# Editing a nanobody against a polyketide cyclase

The target was a polyketide cyclase from Pseudonocardiaceae: MPTYTRSITLKAGADRVFNYLSDVGNLPEYFDRLDSARPVGGQANPDAVQVSADVNGKEVAGEAWFRVDRTANRVEWGSEDDSDYRGRLDVTAQQDRSLVRLELTTPHGGDEVEQGLDATLDHVRRILETDGAGD

The starting nanobody, numbered sequentially along its chain, was: QVQLQESGGGLVQPGGSLRLSCAASGFTDSSDYSSWVRQAPGEGREWVSTISYSGRSTYYADSVKGRFTIARDNVKNTLYLLMDSLKSDDTAVYYCARHPSGLLPLYYWGQGTQVTVSS

Computed backbone of the complex, before any changes:
Amino acid sequence: MPTYTRSITLKAGADRVFNYLSDVGNLPEYFDRLDSARPVGGQANPDAVQVSADVNGKEVAGEAWFRVDRTANRVEWGSEDDSDYRGRLDVTAQQDRSLVRLELTTPHGGDEVEQGLDATLDHVRRILETDGAGD
Amino acid sequence: QVQLQESGGGLVQPGGSLRLSCAASGFTDSSDYSSWVRQAPGEGREWVSTISYSGRSTYYADSVKGRFTIARDNVKNTLYLLMDSLKSDDTAVYYCARHPSGLLPLYYWGQGTQVTVSS
Repeated sequence: MPTYTRSITLKAGADRVFNYLSDVGNLPEYFDRLDSARPVGGQANPDAVQVSADVNGKEVAGEAWFRVDRTANRVEWGSEDDSDYRGRLDVTAQQDRSLVRLELTTPHGGDEVEQGLDATLDHVRRILETDGAGD
Repeated sequence: QVQLQESGGGLVQPGGSLRLSCAASGFTDSSDYSSWVRQAPGEGREWVSTISYSGRSTYYADSVKGRFTIARDNVKNTLYLLMDSLKSDDTAVYYCARHPSGLLPLYYWGQGTQVTVSS
């Protein structure tokens, strides 16, 4: 099973970085290819998130589990339908900067996954670095 | 409309061979990978094999390495699983899956085809 790892260092405080990245509502803003993410209504399973993407003009939707560990500054996610798909994001404080490490295990490999992880971390940098207000 | 339809399953004796096919229609996604997944009675789904869109990258579960071969024909938009040296443990419903993106836990699934290896 391929595992992909990417990391960046940001000029931003770790608490701010982690609070932004761990909020389910923010996922579509930074996670490449993702159009929507919302907690499952009713909160019967507080770790469940409804997600969607647009693939060639067609919506594909599904449910993922999503877990936040605020003690470890870690977010994990995966699929109940595919136990071989699993992602993890870690935020580590480094003085006045933050290290963001993104790890994905997926039965898919190759350039599409690597490019998507790079794009995801580029979005994270643009949103969260102190001079990223150029929106 | 995207559709995936498996075929080629059946009853075989141990040591026998089968070729499974998965025809896709209405499918123009940019997915790099397609997979075979199987489910034995009373068990969870088990990943079997994955192939890249180009066919250059192939991956197999340890339980099937050396016996199964994944292939694809992008002109016919068809995925194959060539199964040799079949064992009773290979008895399962076999599903094909298309992955719109390896970044996301989103899948198109087929209906499945039954493979039964009688002891």

All structures and verdicts here came from computed predictions of the interface, and no affinity was measured.

1. With Gly102 to Phe and Tyr108 to Arg, both in the binder's CDR3 loop, the predicted hold on the target was weaker. Gly102 had hydrogen bonded through its backbone to target Thr106 and Glu112, and Tyr108 had rested on target Val60. The mutant could not be placed reliably, so there were no new contacts to explain the loss. The starting design remained the reference, meaning the best design so far.

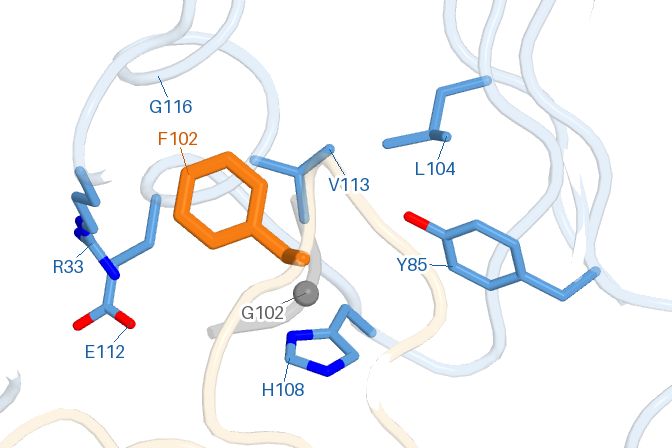
Binder Gly102 to Phe, with the old residue in gray, the new side chain in orange and target residues including Tyr85, His108 and Glu112 in blue. These views use one predicted model apiece and draw its polar contacts as dashes; the text goes by what most predictions agree on, which may be fewer bonds.

2. The mutant with Ser52 to Tyr in CDR2 and Leu104 to Phe in CDR3 was predicted to bind less avidly than the reference. Ser52 had made no consistent contact, while Leu104 had lain against target Phe31, Arg33 and Leu34. Again no dependable binding arrangement emerged, leaving the cause unclear, and the pair was dropped.

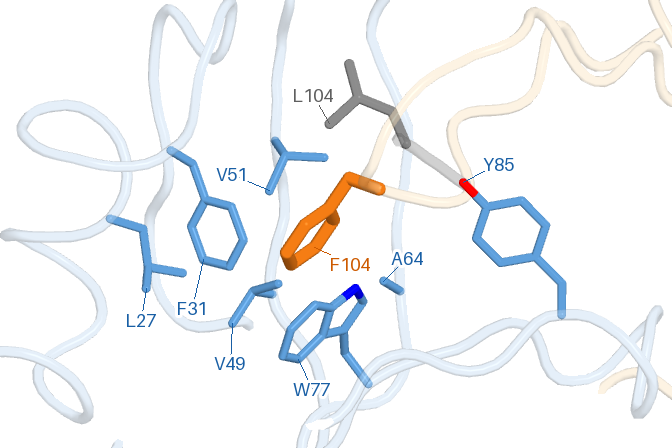
Binder Leu104 to Phe, with target residues including Leu27, Phe31, Val51 and Trp77.

3. Next came Pro100 to Ile with Leu104 to Phe, both in CDR3: predicted binding improved. Phe104 kept leucine's contacts with target Phe31 and Leu34, left Arg33, and reached target Leu27, Val49, Val51, Ala64, Phe66 and Trp77, a hydrophobic pocket suited to an aromatic ring. Ile100 still touched target Val55 and added a backbone hydrogen bond to target Arg33. The binder shifted, gaining contacts with target Asn56 and Lys58 and leaving target Met1 and Pro2. Since Phe104 had also appeared in the previous mutant, its value probably depended on context, and removing the rigid proline may have helped the loop seat the ring. This mutant became the reference.

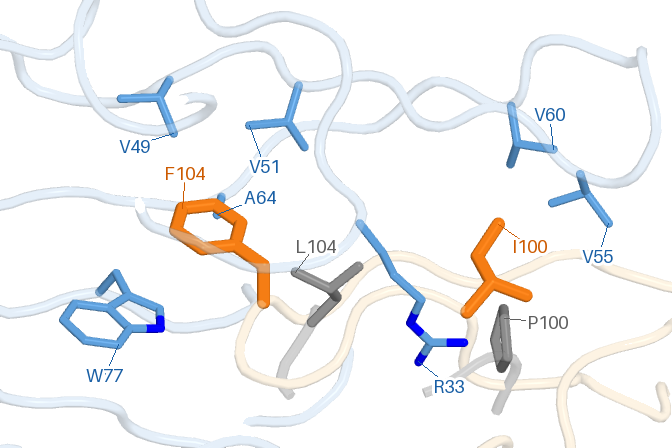
Binder Pro100 to Ile and Leu104 to Phe, with target residues including Arg33, Val51, Val55 and Trp77.

4. With Gly102 to His and Tyr107 to Lys in CDR3, the binder's modelled hold was stronger. In the shifted reference, both old residues had only grazed the target. His102 now leaned on target Glu112, and Lys107 formed a salt bridge with target Asp84, in an acidic loop that offered a natural partner for a positive charge. Binder Tyr33 also gained a hydrogen bond to target Glu112, although binder Leu103 lost some contacts. Neither edit could be credited alone, and both entered the reference.

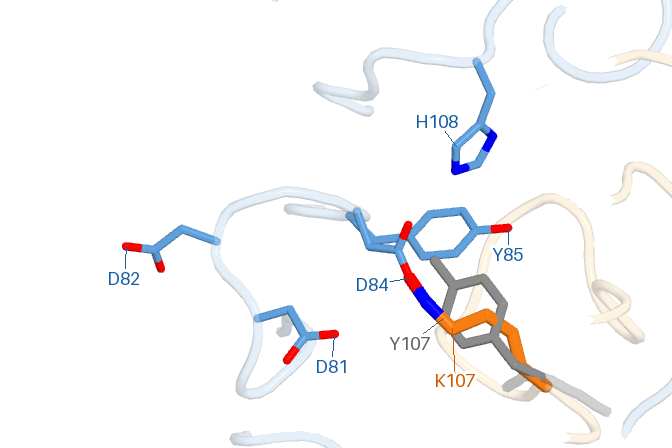
Binder Tyr107 to Lys, with target residues including Asp81, Asp82 and Asp84.

5. The His102 to Asn and Phe104 to Met mutant was expected to bind less avidly than the reference. Asn102 stayed against target Glu112 and added a hydrogen bond to its backbone. Met104 retained target Phe31, Leu34 and Trp77 but lost Leu27, Val49, Val51 and Ala64. A slimmer, flexible chain probably filled the pocket less well, though a cost from Asn102 could not be excluded. Neither edit was kept.

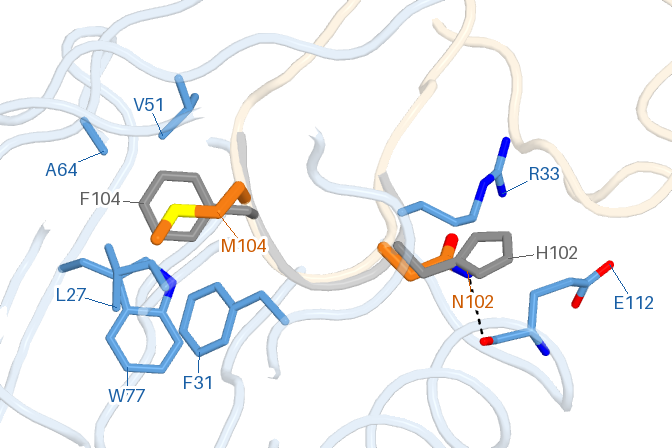
Binder His102 to Asn and Phe104 to Met, with target residues including Phe31, Trp77 and Glu112.

6. For Thr50 to Arg in CDR2 with Phe104 to Met, predicted binding worsened greatly. Thr50 had touched target His108, whereas Arg50 met target Pro107 and formed a salt bridge with target Asp82. Met104 again reached only part of the pocket. The binder moved, losing the salt bridge from its Asp32 to target Arg33 and other CDR1 contacts with target Val55 and Asn56. The new charge pair apparently could not offset these losses, and the reference stood.

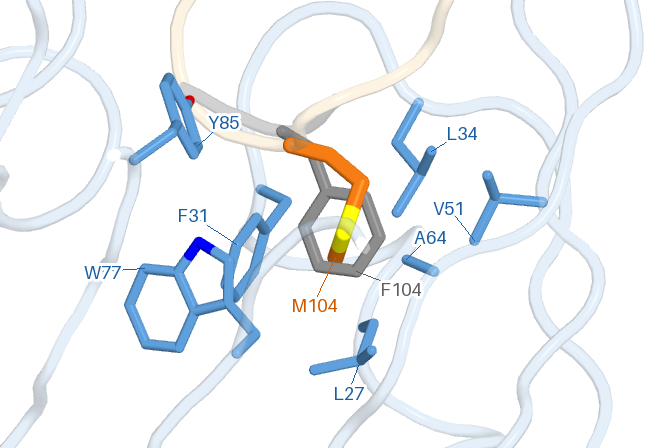
Binder Phe104 to Met, with target residues including Phe31, Leu34, Val51 and Trp77.

7. With Phe104 to Val and Pro105 to Trp in CDR3, the computed hold was far weaker. Phe104 had filled the pocket, and Pro105 had fitted beside it against target Ala64, Ser79 and Tyr85. Shrinking one while greatly enlarging its neighbour may have spoiled the loop's fit, but no trustworthy complex was available to confirm this. Both edits were discarded.

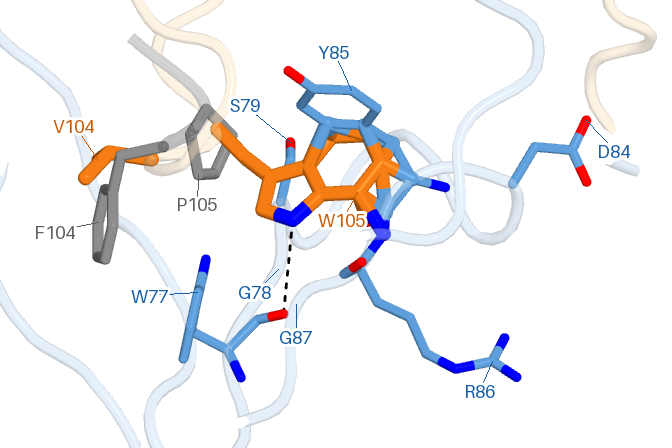
Binder Phe104 to Val and Pro105 to Trp, with target residues including Trp77, Ser79 and Tyr85.

8. The Lys107 to Trp and Tyr108 to Ile mutant was predicted to bind less avidly than the reference. Trp107 exchanged the salt bridge with target Asp84 for packing against target Ser79, Asp82 and Tyr85. Ile108 kept tyrosine's contact with target Val60 but lost target Lys58, and binder Asp32 lost its salt bridge to target Arg33. Extra packing on a polar loop was plausibly a poor trade for charge pairing, and the mutant was set aside.

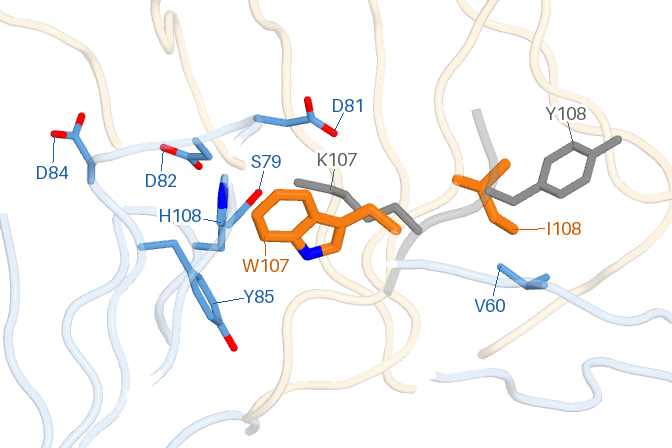
Binder Lys107 to Trp and Tyr108 to Ile, with target residues including Val60, Asp82, Asp84 and Tyr85.

9. Then came Phe104 to Leu with Lys107 to Asp: modelled binding worsened sharply. Leu104 made a backbone hydrogen bond to target Tyr85, but within the target pocket it touched only Phe31, Leu34 and Trp77. Asp107 lost the salt bridge and merely brushed target Val60, while binder Tyr33 lost its hydrogen bonds to target Gly109 and Glu112. An underfilled pocket and a negative charge near the acidic loop could both have contributed. The reference was retained.

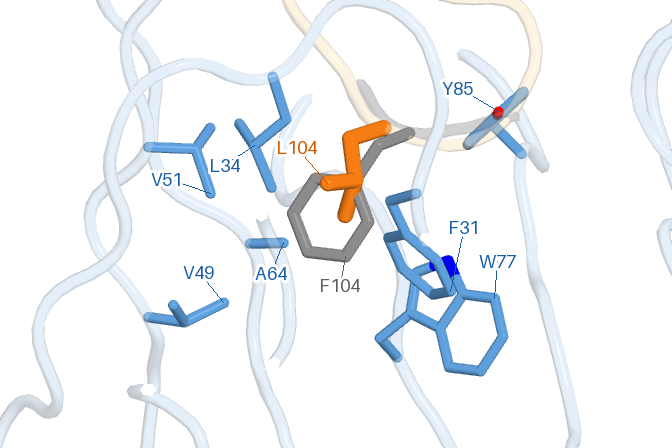
Binder Phe104 to Leu, with target residues including Phe31, Leu34, Trp77 and Tyr85.

10. With Tyr59 to Trp in CDR2 and Pro105 to Ile, the predicted hold was much weaker. Tyr59 had lain on target Pro107 and His108 and hydrogen bonded to the backbone of target Gly109. Pro105, against target Ala64, Ser79 and Tyr85, may also have held CDR3 in shape. The mutant found no convincing position on the target, so the cause stayed unresolved, and neither edit was kept.

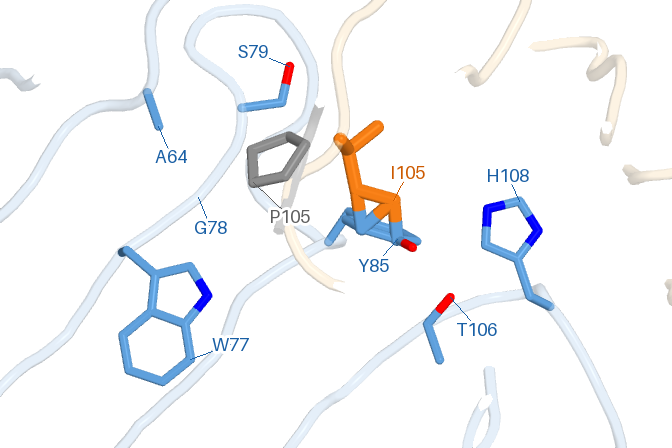
Binder Pro105 to Ile, with target residues including Ala64, Ser79 and Tyr85.

11. The His102 to Asp and Phe104 to Ile mutant was expected to bind less avidly than the reference. Asp102 lost histidine's contact with target Glu112, perhaps through charge repulsion. Ile104 remained in the pocket but missed target Leu27, Val49 and Ala64, and binder Lys107 lost its salt bridge. Binder residues 102 to 104 all gained backbone hydrogen bonds to target Tyr85, which apparently did not compensate. The pair was dropped.

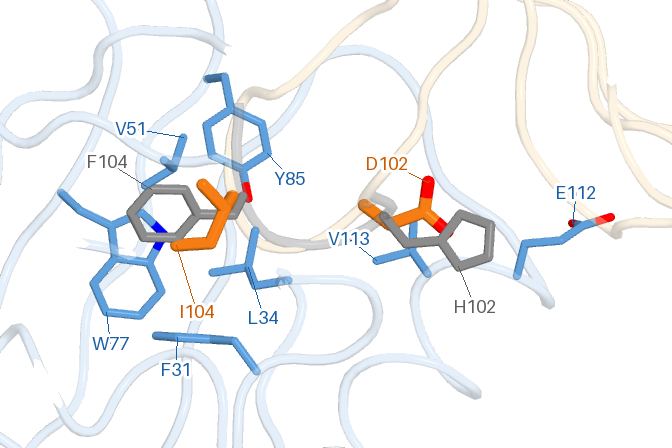
Binder His102 to Asp and Phe104 to Ile, with target residues including Phe31, Trp77, Tyr85 and Glu112.

12. For Leu103 to Val in CDR3 with Lys107 to His, predicted binding held about level. Val103 preserved leucine's packing with target Phe31, Gly116 and Leu117 and its backbone hydrogen bond to target Trp77, so a smaller aliphatic side chain seemed sufficient. His107 only skimmed target Val60 and Tyr85, while binder Tyr33 gained packing against target Gly109. The salt bridge to target Asp84 vanished with no clear net cost, suggesting that it was not essential. The reference stayed unchanged.

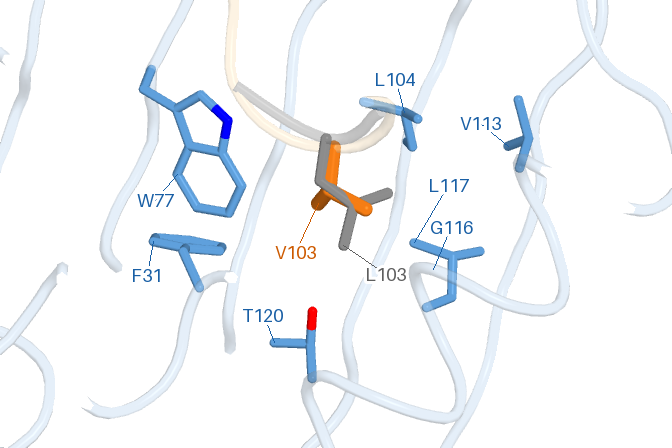
Binder Leu103 to Val, with target residues including Phe31, Trp77, Gly116 and Leu117.

13. With binder Asp32 to Tyr in CDR1 and Phe104 to Val, the modelled hold was weaker. Tyr32 lay against target Arg33 but could not replace aspartate's salt bridge to it. The short Val104 touched only target Phe31, and binder Ile100 lost its backbone hydrogen bond to target Arg33. Lost charge pairing and a largely empty pocket were both plausible causes, and the mutant was not carried forward.

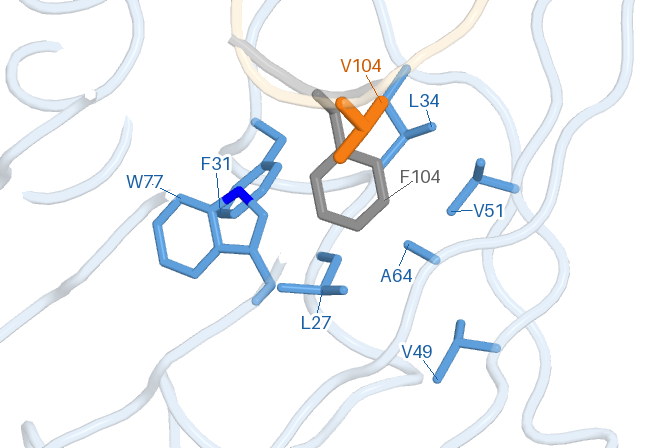
Binder Phe104 to Val, with target residues including Leu27, Phe31, Leu34 and Trp77.

14. The mutant with binder Asp32 to Gln and Pro105 to Ala was predicted to bind less avidly than the reference. Neutral Gln32 hardly reached target Arg33, which lost both the salt bridge and its hydrogen bond with binder Ile100. Ala105 kept target Ser79 and Tyr85 but lost Ala64, and may have loosened the loop. With Phe104 unedited, this suggested that positions around it mattered too. Neither edit was adopted.

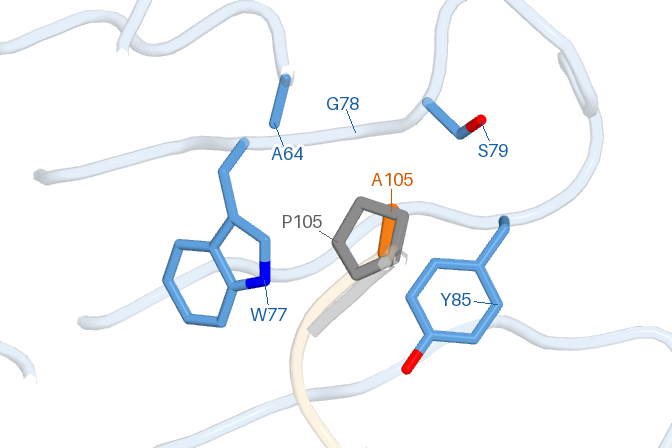
Binder Pro105 to Ala, with target residues including Ala64, Ser79 and Tyr85.

15. Next were Ser52 to Tyr and Arg56 to Gly, both in CDR2: computed binding improved. Where serine had made no lasting contact, the longer Tyr52 hydrogen bonded to the backbone of target His108 and lay against target Gly109 and Glu112. Binder Tyr33 gave up contacts with that patch, while binder Ser57 and Tyr59 gained hydrogen bonds to target Glu112. Binder position 56 had no steady contact before or after, though glycine might have helped the loop adjust. Tyr52 had also been in the second mutant, so any benefit probably depended on the surrounding sequence. Both edits entered the reference.

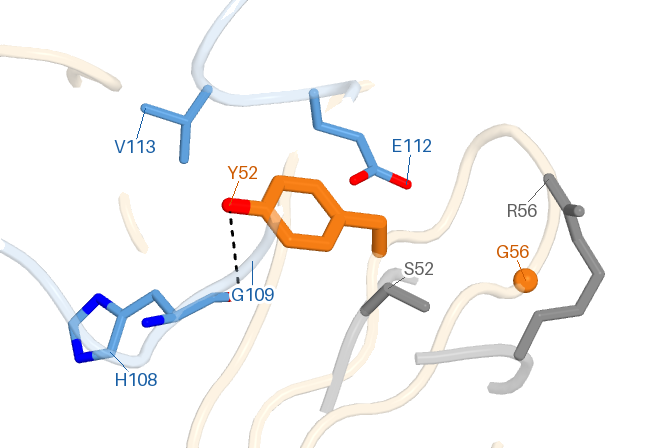
Binder Ser52 to Tyr and Arg56 to Gly, with target His108, Gly109, Glu112 and Val113.

16. With Tyr59 to Trp and Phe104 to Tyr, the predicted hold was far weaker. Trp59 stayed on the target loop and bonded to the backbone of its Pro107, but lost tyrosine's hydrogen bonds to target Gly110 and Glu112. Tyr104 hydrogen bonded to the backbone of target Asp32, Arg33 and Leu34 while losing target Leu27, Val51, Ala64 and Trp77, as if its hydroxyl had drawn the ring from the oily pocket toward polar partners. Binder Asp32 also came close to the like charge of target Glu112. The reference was kept.

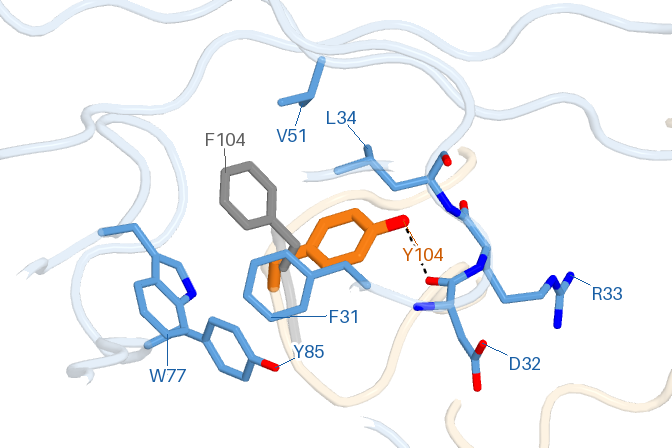
Binder Phe104 to Tyr, with target residues including Phe31, Asp32, Arg33, Leu34 and Trp77.

The best design was mutant 15, carrying Ser52 to Tyr, Arg56 to Gly, Pro100 to Ile, Gly102 to His, Leu104 to Phe and Tyr107 to Lys. It was predicted to bind far better than the starting nanobody, with moderate confidence in the modelled interface.

Its sequence was: QVQLQESGGGLVQPGGSLRLSCAASGFTDSSDYSSWVRQAPGEGREWVSTIYYSGGSTYYADSVKGRFTIARDNVKNTLYLLMDSLKSDDTAVYYCARHISHLFPLKYWGQGTQVTVSS

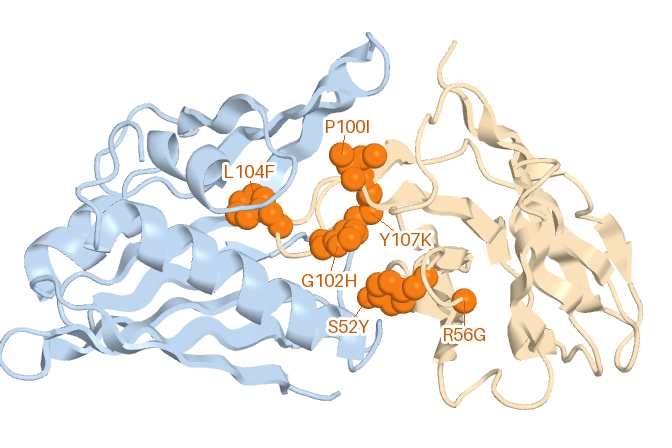
The whole final complex, with the target in pale blue, the binder in pale orange and side chains that differ from the start as orange spheres.

Because edits always came in pairs, what this target wanted at any one position remained an inference. Above all, the predictions favored a hydrophobic CDR3 core, with binder Phe104 in the pocket lined by target Leu27, Phe31, Leu34, Val51, Ala64 and Trp77. Around it, they favored a binder with Ile100, His102, an aliphatic Leu or Val at 103 and a compact Pro105, while binder Leu106 and Tyr108 covered the strand bearing target Val60.

At the rim, the predictions favored an acidic binder residue at 32 facing target Arg33, and tyrosines at 52 and 59, accompanied by Gly56, to pack and hydrogen bond along target His108 to Glu112. Binder Lys107 suited the acidic loop, pairing with target Asp82 in the final model, although His was tolerated alongside Val103. The changes to avoid, by these predictions, were a smaller or hydroxyl-bearing side chain at binder position 104, replacement of binder Pro105 or Asp32, Trp at 59, and negative charge at 102 or 107. New hydrogen bonds or salt bridges never rescued a mutant that gave up Phe104's fit in the pocket.